Student: The target is a bacterial Spermatogenesis-associated protein 20-like TRX domain-containing protein.

Target sequence: MKIPNQLADSRSPYLLQHADNPVDWKTWSEPAFDEARDLDVPIFLSIGYSTCHWCHVMAHESFENEKIAAEMNDRFVNIKVDLEERPDVDRIYMAYVQSLTGSGGWPMSVWLTPDRKPFYGGTYFPLTTVAGG

Starting antibody Fv, with heavy (HC) and light (LC) chains each numbered sequentially: VH: EVQLQESGPSLVKPSQTLSLTCSVTGDSITSGSLSWIRKFPGNKLEYMGYINYSGSTYYHPSLKSRISITRDTSKNQHYLQLSSVTTEDTATYYCANSGLEYWGEGTLVTVSA VL: DIVLTQSPATLSVTPGDSVSLSCRASQSVIRDLHWYQQKSHESPRLLIKYAKYLESGIPSRFSGSGSGTDFTLSINSVETEDFGMYFCQQGRTRLLTFGGGTKLEIK

Backbone model:
């Protein structure tokens, strides 16, 4: 596992708190999208903010778990977004999640094609069993 | 913009501890991480390790028994200590951010009796 | 450890020539391969990250290509300020590693 991940040089306190996660988090960036295209894998997008209680609960349950992280790193390009830095990204995918589930909130989890088109998502997900995708 | 500057003694005797400071200006250390890299005579670059925002560290396996990377966030300073040095530790030492985008000016440390 | 092998070790050219520098990884680094320039008495300077993304302030005569294990740094019409050492670096693993460098020198 690569630690620290790409979040280690972020100016976001929220992102910095996740730089030591065993999930290989990338920033919202063209290199991350290129990697997803090259590997032909989906993007897992996680959106939250620094004072979000449930964002930290999800990190402890899922993103700090080495077995879950290994599955995520094998299956996805994993991108983490601070909504306070990227309210535009948050707005787009929150609209999708609301249309899909009838509700919204954070933490938000969305699965994207390499072209950033959402195809699954929700708010809080316990990712304790990622093997089925 | 982040600015990095290494400082410390330029000459260290064998068996002593090499101690260097990296001073960071422009941004708070608490919002990022810092790495140490050295360049040997003959242009070989070696990644030595890092300290993260949380204080977690990683060290090159060959250095793990001799290296310590620490910081003082109130002073915006990071520290490298390398114990039991030999002449093979003679190198130019750099600090840089985790992505190695911003490097300090480097400081040459010679290990000689 | 991922070993990066750079070739040639030395490249002698005249200003105005176009050149290509090679970096080969012992295992796939996907696109997590970065290029640095280091002139005499200076710190390394990041030129290109993630194989092809030019850093701000780097002249457009520099370009990068490749993925997996084989990577190329190209300089179109070398200028006198371009002479120096060039290093590749992989960031795919926790232990970051560098190539041995290519010296670009005036013929």
């Amino acid at each position: 596992m690569k630690i620290p991940n790409q979040l280690a040089d972020s100016r976001s306190p929220y992102l910095l708190q996740h730089a030591d996660n065993p999930v290989d988090w990338k920033t919202w960036s063209e290199p991350a999208f290129d990697e997803a295209r090259d590997l032909d894998v989906p993007i897992f997008l996680s959106i939250g903010y620094s004072t979000c209680h449930w964002c930290h609960v999800m990190a402890h349950e899922s993103f700090e778990n080495e077995k879950i992280a290994a599955e995520m790193n094998d299956r996805f390009v994993n991108i983490k977004v601070d909504l306070e830095e990227r309210p535009d990204v948050d707005r787009i995918y929150m609209a999708y999640v609301q249309s899909l589930t009838g509700s919204g909130g954070w933490p938000m989890s969305v699965w994207l094609t390499p072209d950033r088109k959402p195809f699954y998502g929700g708010t809080y997900f316990p990712l304790t069993t990622v093997a089925g995708g | 913009e982040v600015q990095l500057q290494e400082s410390g003694p330029s000459l260290v005797k064998p068996s002593q501890t090499l101690s260097l400071t990296c001073s960071v200006t422009g941004d708070s250390i608490t919002s990022g991480s810092l790495s140490w890299i050295r360049k040997f005579p003959g242009n070989k670059l070696e990644y030595m390790g890092y300290i993260n925002y949380s204080g977690s560290t990683y060290y090159h396996p060959s250095l793990k028994s001799r290296i310590s990377i620490t910081r003082d966030t109130s002073k915006n300073q990071h520290y490298l200590q390398l114990s039991s040095v030999t002449t093979e530790d003679t190198a130019t030492y750099y600090c840089a951010n985790s992505g190695l985008e911003y490097w300090g000016e480097g400081t040459l440390v010679t290990v000689s009796a | 450890d991922i070993v990066l092998t750079q070739s040639p070790a030395t490249l002698s050219v005249t200003p105005g020539d176009s050149v290509s520098l090679s970096c080969r990884a012992s295992q796939s680094v996907i696109r997590d391969l970065h290029w640095y320039q280091q002139k005499s008495h200076e710190s390394p300077r990041l030129l290109i990250k993630y194989a092809k993304y030019l850093e701000s302030g780097i002249p457009s005569r520099f370009s990068g290509s490749g993925s997996g294990t084989d990577f190329t740094l190209s300089i179109n019409s070398v200028e006198t300020e371009d002479f120096g050492m060039y290093f590749c670096q992989q960031g795919r693993t926790r232990l970051l590693t560098f190539g041995g460098g290519t010296k670009l020198e005036i013929k």

Tutor: All structures and outcomes here are computed rather than measured, with each mutation's effect inferred from how a predicted interface is rated.

Student: What happens with methionine in place of LC Tyr50 and leucine in place of LC Tyr53?

Tutor: The design scores far below the start. In CDR-L2, Tyr50 hydrogen-bonds to target Gln6 and Tyr53 to target Asp34. Both rings rest against target Pro31, and Tyr53 also meets Glu30. The replacements offer neither ring nor hydroxyl, a plausible cause, but the new complex is too uncertain to inspect and the two effects cannot be separated.

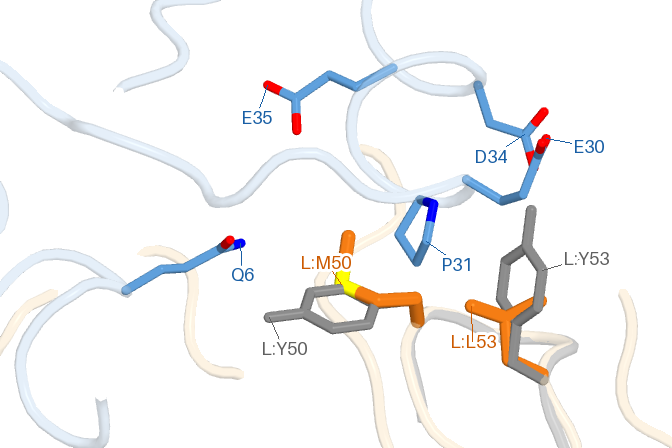
LC Tyr50Met and Tyr53Leu, overlaid on the earlier pose near target Gln6, Pro31 and Asp34, with old side chains gray, new ones orange and target residues blue. Only one of the repeated predictions is pictured each time, with dashes for its possible hydrogen bonds; the discussion ignores those that don't recur across predictions.

Student: And glutamate in place of LC Ile30?

Tutor: Computed binding goes down sharply, and no reliable pose emerges. This CDR-L1 isoleucine lies against Glu35 and Leu39 on an acidic target helix. Glutamate probably sacrifices hydrophobic packing while bringing negative charge to a surface that would repel it.

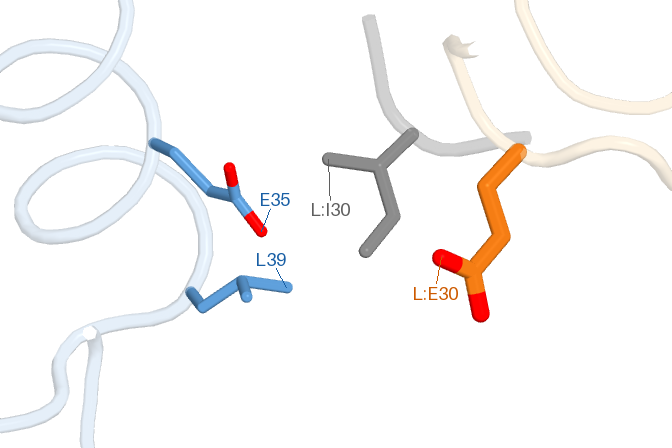
LC Ile30Glu beside target Glu35 and Leu39.

Student: What about phenylalanine in place of HC Ser98, with serine in place of HC Gly99?

Tutor: That outperforms the start in silico and becomes the running best. Both CDR-H3 positions keep their backbone hydrogen bonds to target Asp9. Phe98 now also packs against target Pro4, Ala8 and Asp9, while Ser99 bonds to Asp9 through its hydroxyl. Together these seem to outweigh losses elsewhere, including the hydrogen bond from HC Asn97 to Asp9.

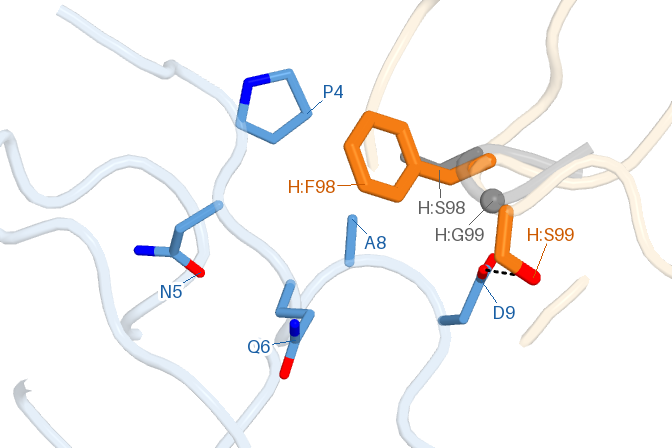
HC Ser98Phe and Gly99Ser near target Pro4, Ala8 and Asp9.

Student: How does serine in place of LC Thr93 fare?

Tutor: It scores about level with the running best and is not kept. This CDR-L3 threonine has no consistent contact with the target, and serine only grazes target Lys2, so the missing methyl group probably matters little.

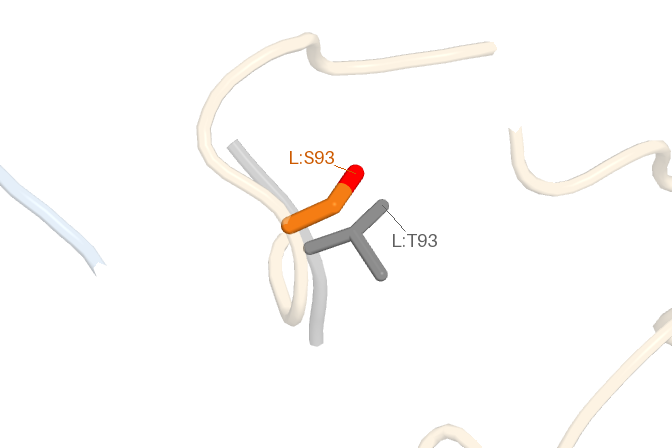
LC Thr93Ser, with no target residue near enough to be drawn.

Student: Suppose we have lysine in place of HC Tyr50 and serine in place of LC Arg92.

Tutor: The pair underperforms badly in silico. Tyr50, in CDR-H2, packs against target Pro4 and hydrogen-bonds to the backbone of target Ile3. Arg92, in CDR-L3, forms a salt bridge with target Glu35, despite the nearby like charge of target Lys26. Lysine may suit the nonpolar proline poorly, and serine cannot form a salt bridge, but without a trustworthy pose both explanations are tentative.

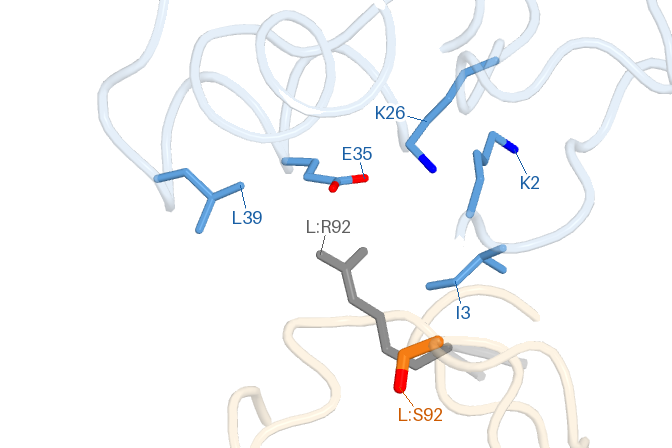
LC Arg92Ser near target Lys26 and Glu35.

Student: What of leucine in place of HC Tyr53, with lysine in place of both LC Ile30 and LC Tyr53?

Tutor: Computed binding drops steeply, and the antibody's placement becomes uncertain. HC Tyr53 had covered target Leu16, LC Ile30 had met target Leu39, and LC Tyr53 had engaged target Glu30, Pro31 and Asp34. Lysines might seem a natural match for an acidic helix, but here any attraction apparently fails to repay the lost packing.

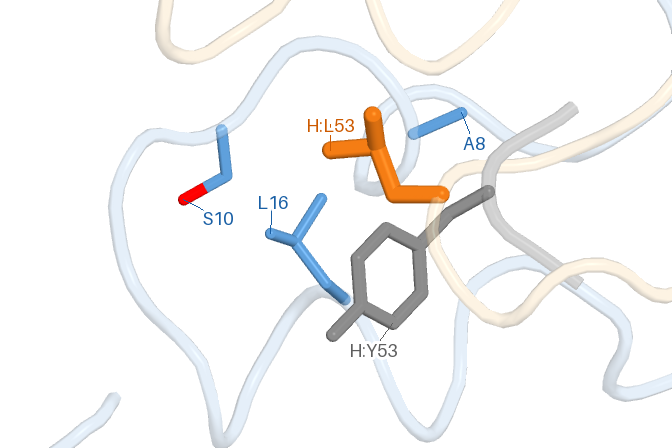
HC Tyr53Leu near target Ala8, Ser10 and Leu16.

Student: Now take serine in place of HC Asn52, leucine in place of LC Ile30 and aspartate in place of LC Gly91.

Tutor: This scores above the running best and replaces it. Ser52, in CDR-H2, preserves the asparagine's contact with target Pro4 and hydrogen bond to target Asp20. Leu30 stays hydrophobic and reaches target Glu35 as well as Leu39. In CDR-L3, Asp91 makes a backbone hydrogen bond to target Lys2, where glycine had no stable contact. HC Asn97 also regains its bond to target Asp9, though LC Asp32 now sits close to the like charge of Glu35. No single mutation can take the credit.

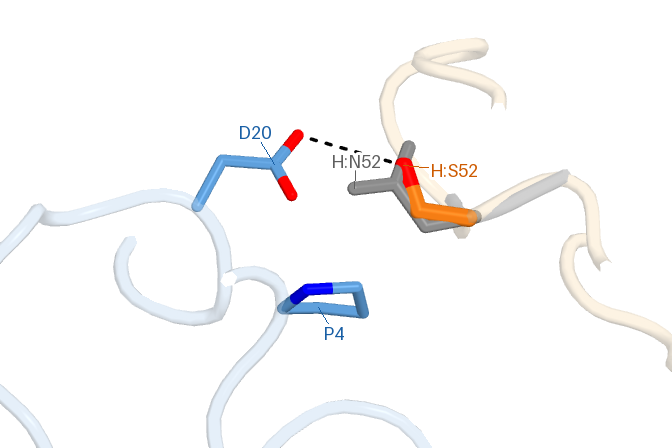
HC Asn52Ser beside target Pro4 and Asp20.

Student: What does leucine in place of HC Tyr50 do?

Tutor: Computed binding goes up, making this the running best. Leucine gives up the hydrogen bond to the target's Ile3 backbone but still packs against Pro4, and HC Phe98 gains contact with target Asn5. The hydroxyl therefore looks dispensable. A compact hydrophobic side chain may let the target's N-terminal loop settle more snugly, which the earlier charged lysine would be less suited to do.

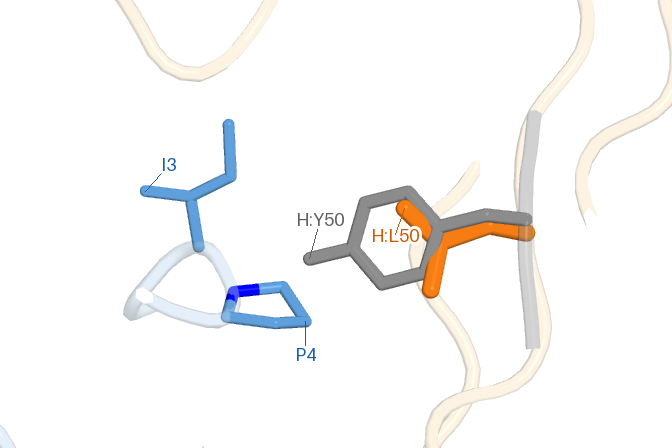
HC Tyr50Leu next to target Ile3 and Pro4.

Student: And phenylalanine in place of HC Ser52?

Tutor: It scores below the running best. The ring spreads across target Pro4, Ala8, Ala19 and Asp20, but serine's hydrogen bond to Asp20 disappears, as does the one from neighbouring HC Ser54. Covering a carboxylate while removing its polar partners probably costs more than the packing returns.

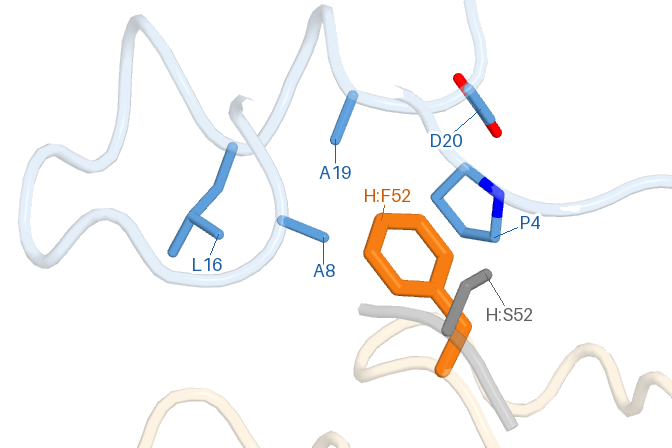
HC Ser52Phe among target Pro4, Ala8, Ala19 and Asp20.

Student: How about alanine in place of HC Asn97, asparagine in place of LC Leu30 and tyrosine in place of LC Arg31?

Tutor: In silico, the design underperforms by a wide margin. Ala97 loses the CDR-H3 asparagine's hydrogen bond to target Asp9. In CDR-L1, Asn30 only brushes target Glu35 and Leu39, and Tyr31 trades a salt bridge with target Asp38 for a hydrogen bond and packing. HC Ser52 and Phe98 also lose touch with target Pro4. Both chains seem to loosen their hold, despite a new salt bridge from LC Asp91 to target Lys2.

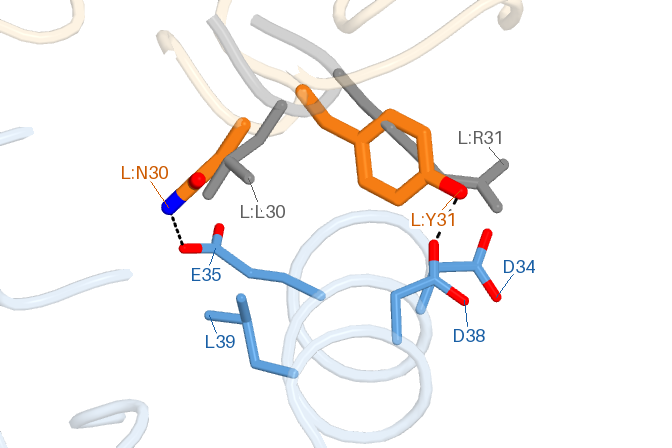
LC Arg31Tyr and Leu30Asn along target Asp34, Glu35, Asp38 and Leu39.

Student: What follows from histidine in place of LC Arg92 and valine in place of LC Arg94?

Tutor: A large fall in computed binding. His92 loses the salt bridge to target Glu35 and only skims target Lys2. Arg94, also in CDR-L3, had lain along target Lys2 and Ile3 and hydrogen-bonded to the Met1 backbone, whereas valine meets only Ile3. The salt bridge from HC Asp27 to target Arg11 goes too. The arginines' reach and charge probably both count.

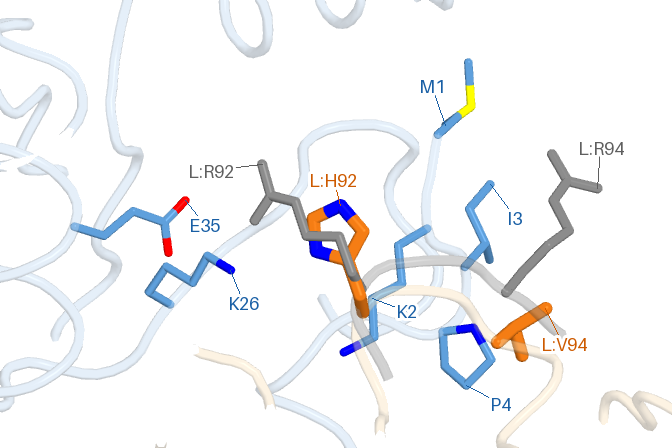
LC Arg94Val and Arg92His near target Met1, Lys2, Ile3 and Glu35.

Student: Consider lysine in place of HC Ser52 and tryptophan in place of HC Phe98.

Tutor: That lands far below the running best. Lys52 rests against target Pro4 and Asp20 but makes neither a hydrogen bond nor a salt bridge with the aspartate. Trp98 keeps phenylalanine's contacts and extends to target Lys2 and Gln6. Crowding is possible, but the contacts alone don't explain so large a drop.

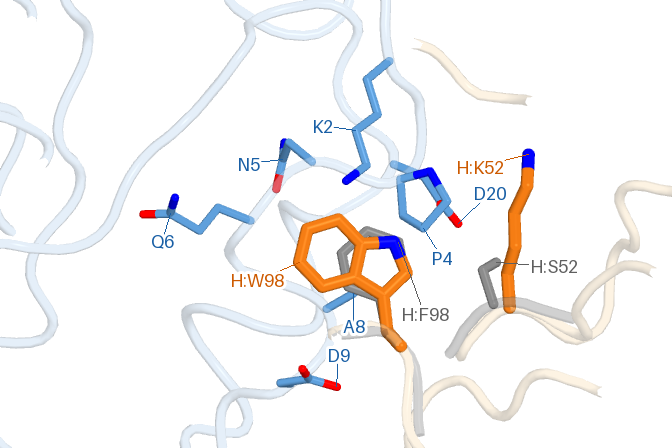
HC Phe98Trp and Ser52Lys near target Lys2, Pro4, Gln6, Asp9 and Asp20.

Student: And histidine in place of HC Ser52, with asparagine in place of HC Ser99?

Tutor: Computed binding goes down heavily. His52 keeps a hydrogen bond to target Asp20 and also touches Ala19, so that bond alone is no guarantee. Asn99 bonds to target Asp9 through its side chain, but the backbone bond is lost, and HC Glu101 now sits near Asp9's like charge. The larger residues may disturb a close fit, though either mutation could be responsible.

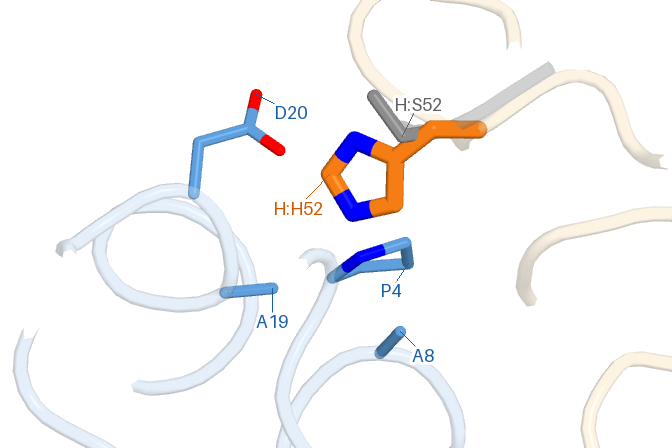
HC Ser52His near target Pro4, Ala19 and Asp20.

Student: What about alanine in place of HC Ser33?

Tutor: Computed binding is essentially unchanged, and the running best stays. This CDR-H1 serine hardly meets target Ala8, while alanine forms a backbone-to-backbone hydrogen bond with it. HC Asp27 loses its salt bridge to target Arg11, so gain and loss may cancel.

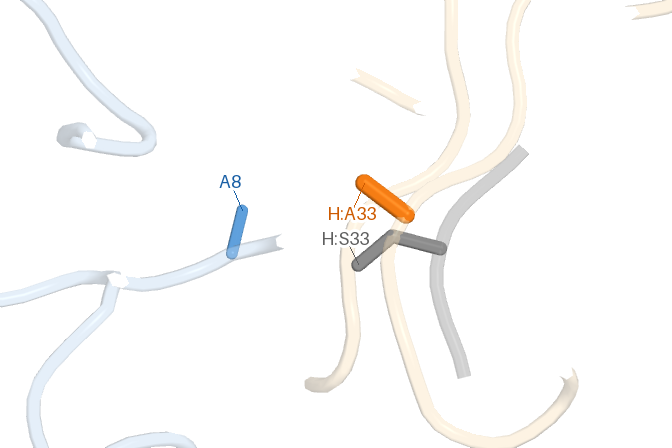
HC Ser33Ala beside target Ala8.

Student: Which design is best overall?

Tutor: The one carrying HC Leu50, Ser52, Phe98 and Ser99 with LC Leu30 and Asp91. It scores far above the start, and its interface is predicted with confidence.

Final sequence: VH: EVQLQESGPSLVKPSQTLSLTCSVTGDSITSGSLSWIRKFPGNKLEYMGLISYSGSTYYHPSLKSRISITRDTSKNQHYLQLSSVTTEDTATYYCANFSLEYWGEGTLVTVSA VL: DIVLTQSPATLSVTPGDSVSLSCRASQSVLRDLHWYQQKSHESPRLLIKYAKYLESGIPSRFSGSGSGTDFTLSINSVETEDFGMYFCQQDRTRLLTFGGGTKLEIK

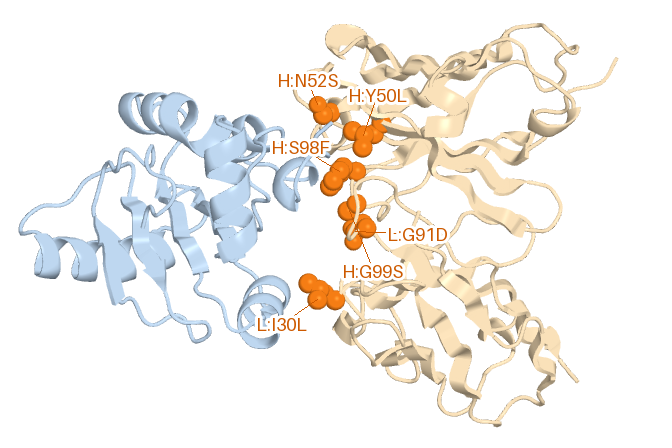
The final complex, with the target pale blue, the binder pale orange and side chains that differ from the start as orange spheres.

Student: So what does this target want from a binder?

Tutor: Around the target's Pro4, Ala8 and Asp9, the predictions favor hydrophobic packing from HC Leu50 and Phe98, with hydrogen bonds to Asp9 from HC Asn97, Ser99 and the CDR-H3 backbone. At target Asp20 they favor small polar partners, such as HC Ser52 and Ser54.

Along the acidic helix, they favor a hydrophobic LC residue 30 against target Leu39, tyrosines at LC 50 and 53 over Pro31, and LC Arg31 and Arg92 pairing with Asp38 and Glu35. LC Arg94 holds the target's N-terminus, while LC 93 and HC 33 tolerate the small changes tried.

They disfavor charged or polar residues at LC 30, bulk at HC 52, and removing the light chain's contacting tyrosines or arginines, although much of that evidence comes from combined mutations. Extra contact alone does not reliably raise predicted binding, especially when it displaces a hydrogen bond or salt bridge.